Target, the replication initiation protein from Enterobacteriaceae (possibly one domain of it): MSDLIAYKSNALIEASYKLTLQEQRFLLVCISRLKSREDSPSPDEQKTMTITAAEFHDAFPDMGRQHAEARLKEAIDRLWDRSVIIKNEEKREEFRWVQYRAQYFKGEAKVDITFSDAIMPYLT
Starting binder, a minibinder of 66 residues: SRRAEIARRLRRAFHSLYIRQSANVTAQARRTGSRRLLRLARKLRRNYRRESRYFRRNGIRFRLAQ

Predicted starting complex, target first:
Amino acid sequence: MSDLIAYKSNALIEASYKLTLQEQRFLLVCISRLKSREDSPSPDEQKTMTITAAEFHDAFPDMGRQHAEARLKEAIDRLWDRSVIIKNEEKREEFRWVQYRAQYFKGEAKVDITFSDAIMPYLT
Amino acid sequence: SRRAEIARRLRRAFHSLYIRQSANVTAQARRTGSRRLLRLARKLRRNYRRESRYFRRNGIRFRLAQ
């Protein structure tokens, strides 16, 4: 049991190392939202959130305010395409970082994201 | 302040993603003798150093567990 959990953690770490800078920063913002809810968890929500460009910029002000929306949308678009692969002697498993996303039209500078059930234990 | 709260949240997230995992991988490498896990632990430490410089520039400091 603990060896399997440690093995999955190592695969997640290797996958997170391959992320671009903006994907890593986006992931950090998402994790910071999850961690802030740990003390007062809502039953509906632990893995689902809305991230705004303003929030992303507040976390990483070096990016410039005018670029935050593009960086945010780029990060979730790239993360959407990524999977984590775990292989052992019995099987090869593959699961996504993200199981749901919403991208908004009409100039709204936000994205909705739901992390996969498989990845949530490693983000908390 | 808002910036101080953002810094606390990011510090916790960074610790979870990089610092805790580096310690776990290092302990696992020592237990198993795995060179692959040792290389992974070194990569995580490099990422920690790179990102901590960025966060320190923005007034955010990280503390290793223990």

The site is mostly helical. Target helix residues Ile13, Tyr17, Leu27, Leu28 and Ile31 offer greasy surface, with polar Ser9, Asn10, Ser16, Gln24 and Ser32 among them. Acidic Glu14, Asp58 and Asp62 and basic Arg25 add charge. Ala59, Phe60 and Pro61 form another patch, and Tyr122, Leu123 and Thr124 lie near the end of the chain shown.

The binder meets this surface with two helices. In the starting design, helix 1 set Leu10, Ala13, Phe14 and Leu17 against the target's Leu28 and its neighbors, while Arg2 paired with Asp58. Helix 2 brought Leu37, Leu40 and Leu44 to the Asn10 and Ile13 region, Arg36 to Glu14, and Phe55 to Leu28 and Phe60.

Both the structures and the verdicts below come from computation; none of this has been measured in a lab. Each variant is compared with the parent, meaning the best design up to that point.

## Variant 1: A13R, L37M, R57Y

This variant combined A13R, L37M and R57Y, and it was predicted to diminish binding. In the parent, the binder's Ala13 sat in helix 1 against the target's Leu28, Ile31 and Ser32. Leu37, in helix 2, touched Asn10, and Arg57 had no lasting contact. The model gave no pose reliable enough to show where the new side chains went. A likely problem is size and charge at position 13, where a long, charged Arg replaced a tiny Ala beside greasy residues. The other two edits came along with it, so the blame cannot be assigned. The starting design remained the parent.

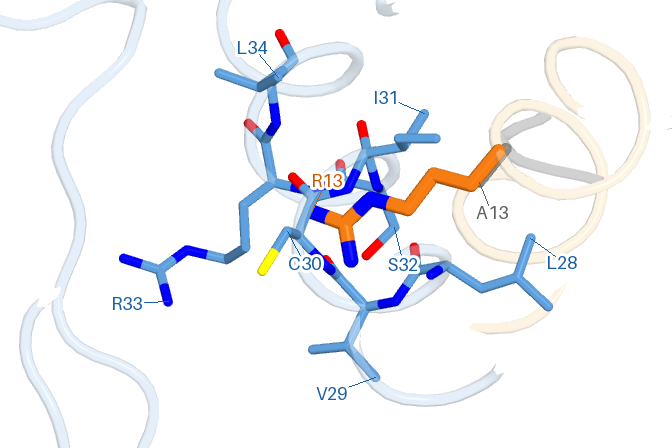
Close-up of A13R laid onto the earlier design's pose, with the old side chain in gray, the new one in orange and target residues including Leu28, Ile31 and Ser32 in blue. Throughout, dashed lines are the polar contacts of just the one model drawn; the text counts only contacts that most of the models share.

## Variant 2: S16V, L38R

The edits here were S16V in helix 1 and L38R in helix 2, and together they were predicted to boost binding. Ser16 had made only glancing contact with the target's Lys35 and Leu123, whereas Val16 settled against Leu123. That suits simple polarity: a greasy side chain probably does more beside a Leu than a small polar one. Position 38 had no steady contact before or after. Elsewhere, Tyr18 gained packing against Leu28, and the Arg20 side chain gained hydrogen bonds to the backbone of Tyr122 and Thr124. Leu40 lost its contact with Asn10. Both edits were carried forward in the new parent.

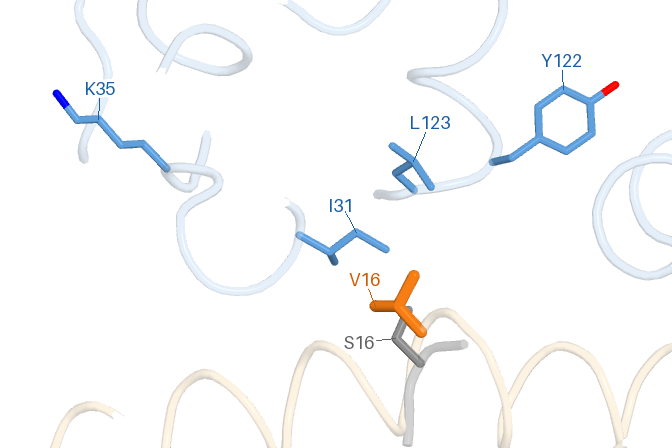
Close-up of S16V, with the target's Ile31, Lys35, Tyr122 and Leu123.

## Variant 3: E5R, F14L

Next came E5R and F14L, both in helix 1, and the predicted boost to binding was large. Position 5 touched nothing steadily as Glu or as Arg. Position 14 packed against the target's Leu28 in both forms, so the smaller Leu kept the contact that Phe had made. The visible gains were in helix 2: Asn47 formed a hydrogen bond to Gln24, and Tyr54 formed one to Asp62. Leu10 gave up its contact with Leu28. Those new polar contacts may account for part of the gain, but nothing in them shows which edit mattered, or why the effect was so large. Arg5 and Leu14 joined the parent.

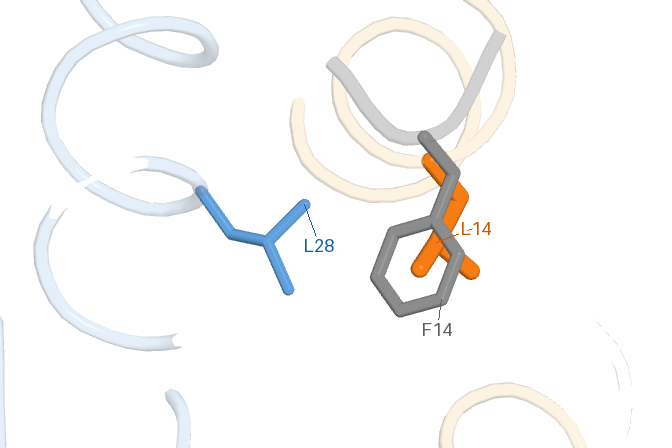
Close-up of F14L, with the target's Leu28.

## Variant 4: I6L, L17F

I6L and L17F, again both in helix 1, were predicted to boost binding further. Ile6 had no steady contact in the parent, and Leu6 packed against the target's Asp58. The change at position 17 was broader. Leu17 had touched Leu28 and Ile31, while Phe17 reached Ser16, Gln24, Leu27, Leu28 and Ile31. A larger, aromatic side chain probably suits this wide greasy surface better, though Leu6 may have contributed as well. Both edits were kept.

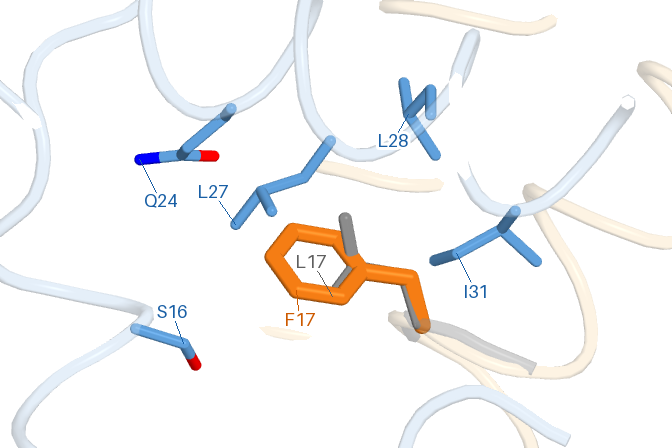
Close-up of L17F, with the target's Ser16, Gln24, Leu27, Leu28 and Ile31.

## Variant 5: R12Y, Q28N

With R12Y and Q28N, binding was predicted to stay about the same. The side chain of Arg12 had hydrogen-bonded to the backbone of the target's Ile31. Tyr12 lost that bond but packed against Ile31 and Lys35. At the far end of helix 1, Asn28 kept the hydrogen bond to Asn10 that Gln28 had made, despite being shorter. One kind of contact probably stood in for another at position 12, which would fit the level result. The parent did not change.

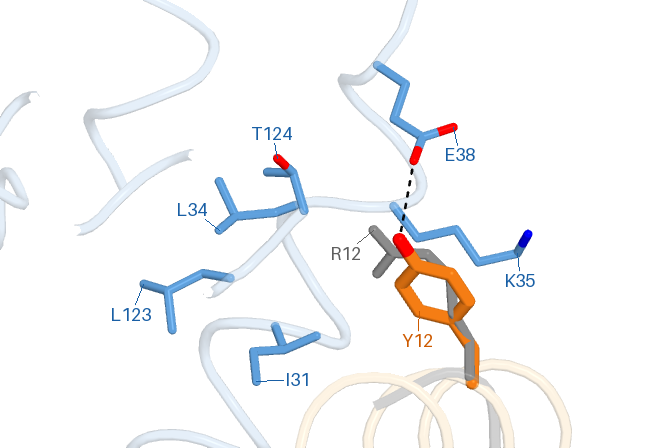
Close-up of R12Y, with target residues including Ile31, Leu34, Lys35 and Thr124.

## Variant 6: R12F, R20I, Q28M

R12F, R20I and Q28M were made together, and they were predicted to diminish binding by a wide margin. All three parent residues used their side chains for hydrogen bonds: Arg12 to the backbone of Ile31, Arg20 to the backbone of Tyr122, Thr124 and Pro121, and Gln28 to Asn10. The new pose was too uncertain to read. Phe, Ile and Met have side chains that cannot form ordinary hydrogen bonds, so losing several at once is a plausible cause. The variant does not show which loss weighed most. The parent stood.

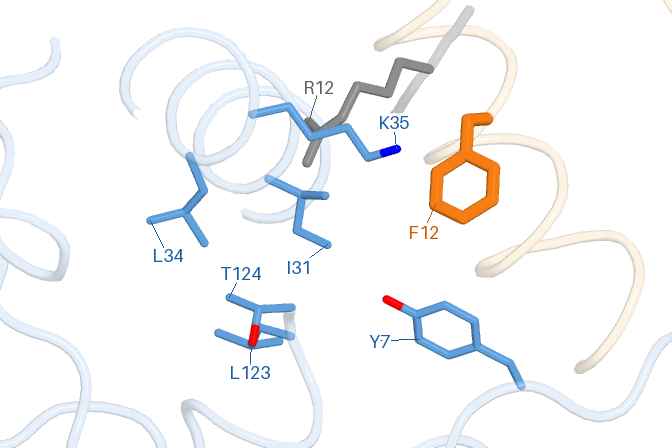
Close-up of R12F, with target residues including Ile31, Leu34, Lys35 and Thr124.

## Variant 7: Y54D, I60L

Y54D in helix 2 and I60L in the loop after it were predicted to diminish binding greatly. Tyr54 was one of the busiest residues in the parent. It packed against the target's Arg25, Phe60, Pro61 and Asp62, and it hydrogen-bonded to both the backbone and the side chain of Asp62. Ile60 packed against Ala59. No dependable pose came back for either replacement. Asp54 lacks the aromatic ring and would bring negative charge near Asp62, which probably hurt, although I60L could have added to the loss. Neither edit was retained.

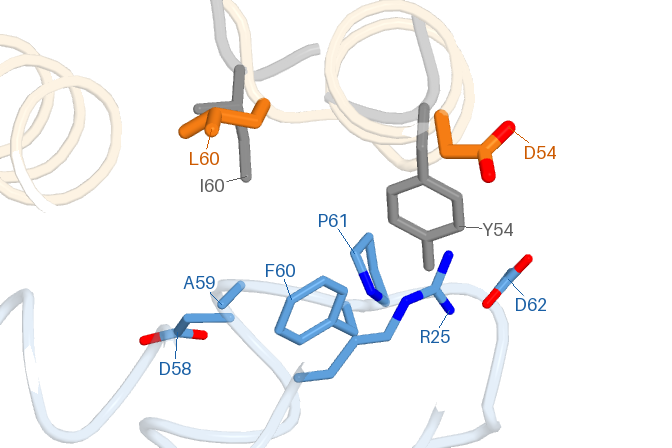
Close-up of Y54D and I60L laid onto the earlier design's pose, with target residues including Arg25, Ala59, Phe60, Pro61 and Asp62.

## Variant 8: L6H, L37E, R50K

This variant carried L6H, L37E and R50K, and a large drop in binding was predicted. His6 lost the packing that Leu6 had made on Asp58. Glu37 gained a hydrogen bond to Asn10 and packed against it, where Leu37 had only grazed Asn10 and Glu14. Lys50 lost Arg50's light touch on Leu21 and Gln24. Other contacts moved too: Leu10 left Ala59, and Tyr18 lost both its hydrogen bond to Gln24 and its packing on Leu28. New contacts from Gln21 and Asn24 to Ser9, and from Asn24 to Met1, did not make up for this. Glu37's negative charge near Glu14 may have been unfavorable, but the three edits cannot be separated. The parent was unchanged.

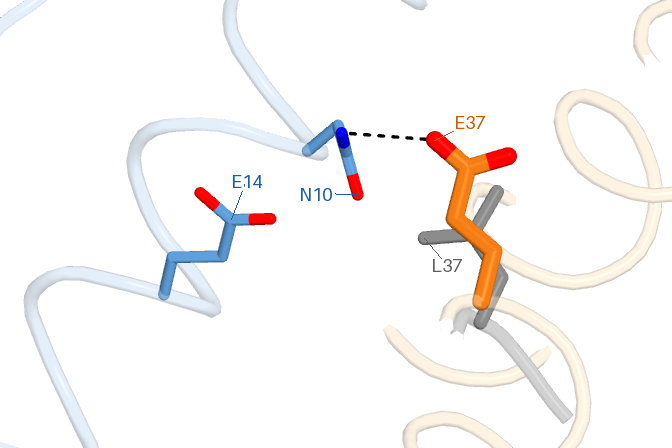
Close-up of L37E, with the target's Asn10 and Glu14.

## Variant 9: L14F, V16P

L14F and V16P put two changes close together in helix 1, and the pair was predicted to diminish binding strongly. Leu14 had packed against Leu28, and Val16 against Ile31 and Leu123. The modelled pose was too unsure to say what replaced those contacts. Proline often disturbs a helix, so V16P is a reasonable suspect, but L14F also undid an edit carried forward earlier. The parent kept Leu14 and Val16.

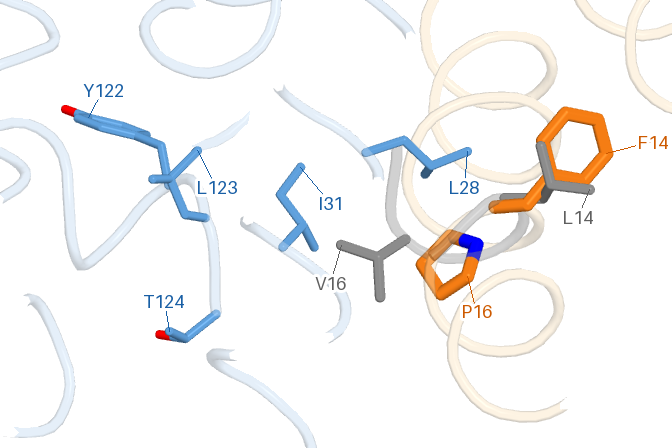
Close-up of V16P and L14F, with target residues including Leu28, Ile31, Tyr122 and Leu123.

## Variant 10: L14F, F17L, R20S

Here L14F and F17L restored two starting residues while R20S added a new change, and the computed result was a large loss of binding. Phe14 still packed against Leu28. Leu17 kept Leu27, Leu28 and Ile31 and gained Leu12, but lost Ser16 and Gln24. Ser20 made no steady contact, so the Arg20 hydrogen bonds to the backbone of Pro121, Tyr122 and Thr124 were gone. Ser is probably too short to replace Arg there. New contacts from Arg12 to the backbone of Leu34, and from Lys43 and Leu44 to Tyr17, did not offset the loss, and Ile60 left Ala59. No single edit can be blamed, and none was adopted.

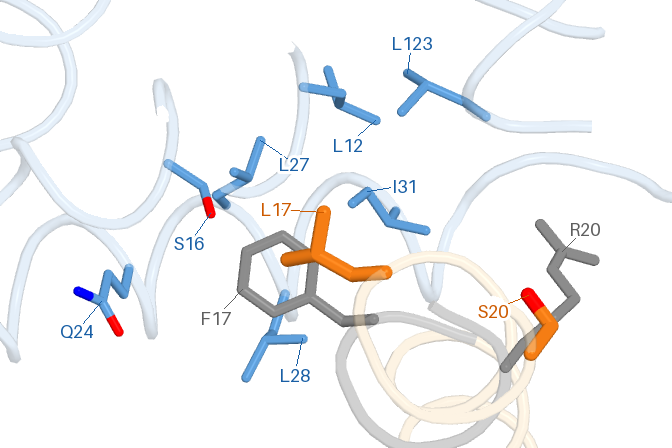
Close-up of F17L and R20S, with target residues including Ser16, Gln24, Leu27, Leu28 and Ile31.

## Variant 11: L10D, A13I

L10D and A13I, both in helix 1, were together predicted to diminish binding by a large amount. Leu10 had packed against the target's Ala59, and Ala13 against Leu28, Ile31 and Ser32. The model was not sure enough of the new arrangement to show either replacement's contacts. A charged Asp is probably a poor substitute for Leu beside Ala59. The bulkier Ile13 may have counted too, and the pair leaves that open. The parent stayed in place.

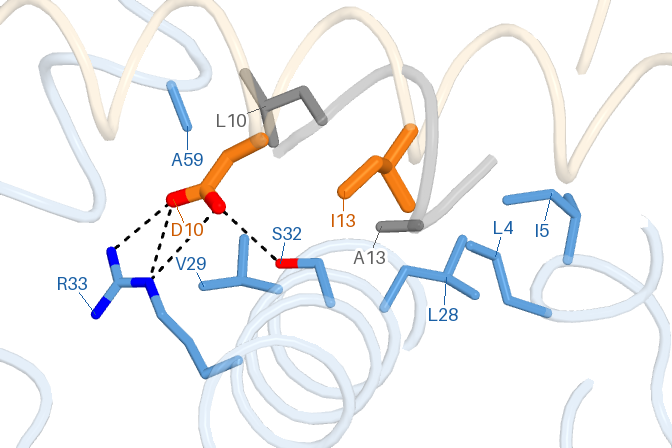
Close-up of A13I and L10D, with target residues including Leu28, Ser32, Arg33 and Ala59.

## Variant 12: R12F, L40Y, N58F

R12F, L40Y and N58F were predicted to diminish binding greatly, even though all three new side chains met the target. Phe12 packed against Ile31 and Lys35. Tyr40 packed against Ile13 and Tyr17 and hydrogen-bonded to their backbone, but lost Glu14. Phe58 kept the contact with Pro61 that Asn58 had made. Arg9 also gained Ser36. Against this, Leu6 left Asp58, Leu44 left Ile13 and Ile60 left Ala59. Those scattered losses may reflect a poorer overall fit around the bulkier residues, but the contacts do not fully explain so large a drop. The parent held.

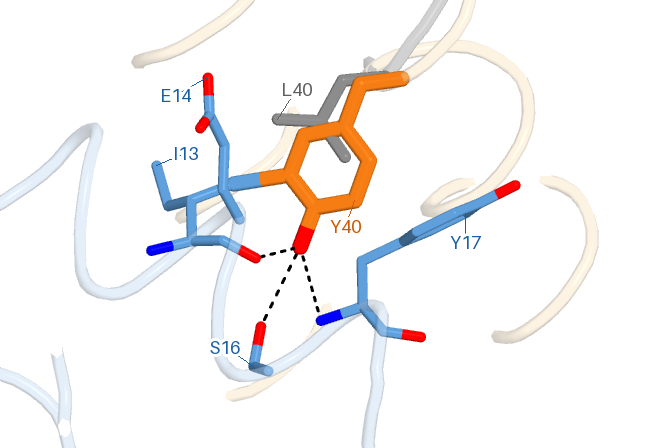
Close-up of L40Y, with the target's Ile13, Glu14, Ser16 and Tyr17.

## Variant 13: L6P, N58S

L6P near the start of helix 1 and N58S near the end of helix 2 were predicted to cause a large loss of binding. In the parent, Leu6 packed against Asp58 and Asn58 against Pro61. Neither new side chain could be placed with confidence. Pro6 may have disturbed its helix, while the shorter Ser58 may have reached Pro61 less well; the result does not divide the effect between them. Both positions kept their parent residues.

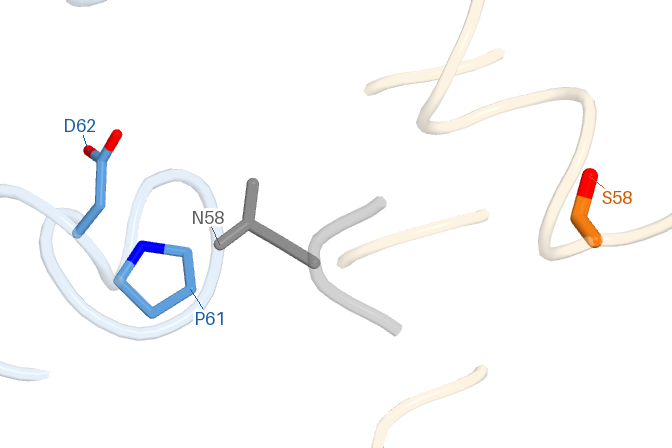
Close-up of N58S laid onto the earlier design's pose, with the target's Pro61 and Asp62.

## Variant 14: Q21P, N24I, Q28N

Q21P, N24I and Q28N all fell in the later part of helix 1, and the set was predicted to boost binding. Pro21 kept Gln21's packing on Ile13 and added Tyr122. Asn24 had no steady contact, but Ile24 packed against Ile13. Asn28 kept the hydrogen bond to Asn10 and now packed on it as well. Arg2 also regained its salt bridge with Asp58. More greasy surface around Ile13 is the likeliest reason for the gain, though the edits were not tested apart. All three entered the new parent.

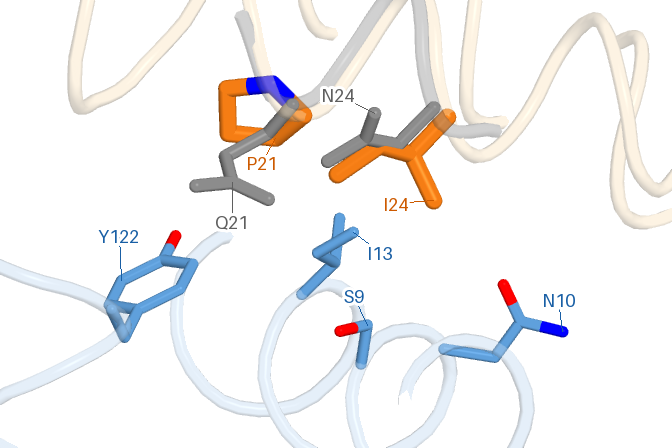
Close-up of Q21P and N24I, with the target's Ser9, Asn10, Ile13 and Tyr122.

## Variant 15: R12Y, F55M

R12Y returned, now with F55M in helix 2, and predicted binding was about level with the parent. Arg12 had only brushed Ile31 and Leu34 in this parent. Tyr12 packed against Ile31 and Lys35, and its side chain hydrogen-bonded to the backbone of Thr124. Met55 kept Phe55's contact with Phe60. Arg9 gained Ser36, but Arg2 lost Asp58, Ala13 lost Ser32, and Arg20 lost its bond to the backbone of Tyr122. These gains and losses probably balanced out. The parent was not replaced.

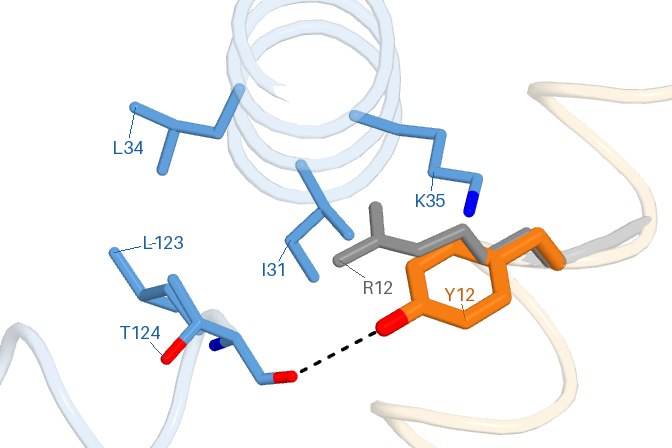
Close-up of R12Y made alongside F55M, with target residues including Ile31, Leu34, Lys35 and Thr124.

## Variant 16: R12Y, R49L

R12Y was paired this time with R49L, and once more no real change in binding was predicted. Position 49 had no steady contact as Arg or as Leu. Tyr12 made the same contacts as in the previous variant, and the same gains and losses appeared elsewhere. That repetition suggests the shifts go with Tyr12, the edit the two variants share. The parent remained the one set by variant 14.

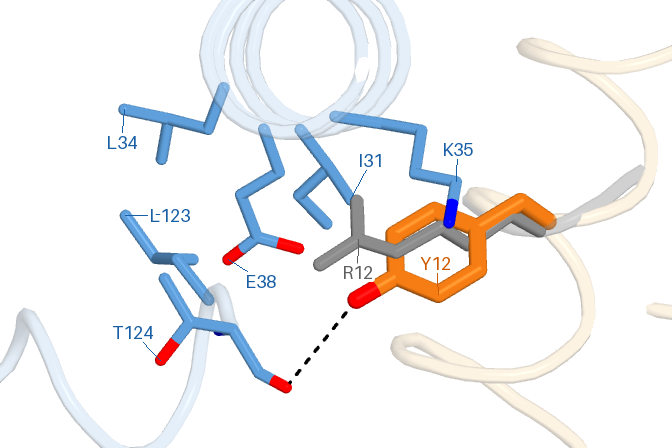
Close-up of R12Y made alongside R49L, with target residues including Ile31, Leu34, Lys35 and Thr124.

## The best design

Variant 14 finished as the best design, with predicted binding far better than the start. It carries E5R, I6L, F14L, S16V, L17F, Q21P, N24I, Q28N and L38R.

Final binder: SRRARLARRLRRALHVFYIRPSAIVTANARRTGSRRLRRLARKLRRNYRRESRYFRRNGIRFRLAQ

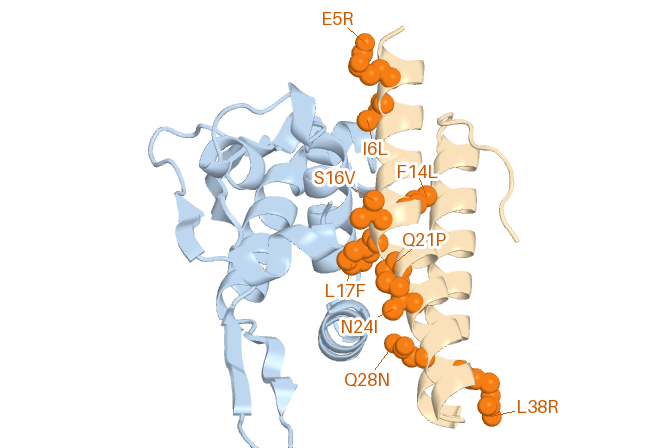
The whole final complex, with the target in pale blue, the binder in pale orange and the side chains that differ from the start shown as orange spheres.

## What this target wants from a binder

The predictions favor a greasy face on helix 1. Phe17 covers the surface from Ser16 to Ile31, Leu14 meets Leu28, and Val16 meets Ile31 and Leu123. Leu6 and Leu10 serve the Asp58 and Ala59 end, while Pro21 and Ile24 serve Ile13. Position 13 seems to want something small: Arg and Ile both appeared in weaker predicted variants, though never alone.

Polar contacts matter at chosen points. A side chain at position 28 that can hydrogen-bond to Asn10 is favored, and Asn and Gln both managed it. Arg20 looks worth keeping for its bonds to the backbone near the chain end, since the variants with Ile or Ser there fell sharply, again with other edits present. Its bond to Tyr122 alone may matter less, because losing it alongside R12Y left the prediction level.

On helix 2, Tyr54 is best left aromatic and uncharged near Asp62. Leu40 and Asn58 are also safer kept, though their replacements were tested only in company. Position 12 accepts Arg or Tyr, while Phe there remains unresolved. Position 55 appears to tolerate Phe or Met.

The predictions advise against acidic residues at positions 10, 37 and 54, and against proline at 6 or 16. Proline at 21 was part of a gain, so the caution depends on position. Because most edits came in groups, testing them singly would be the most useful next step.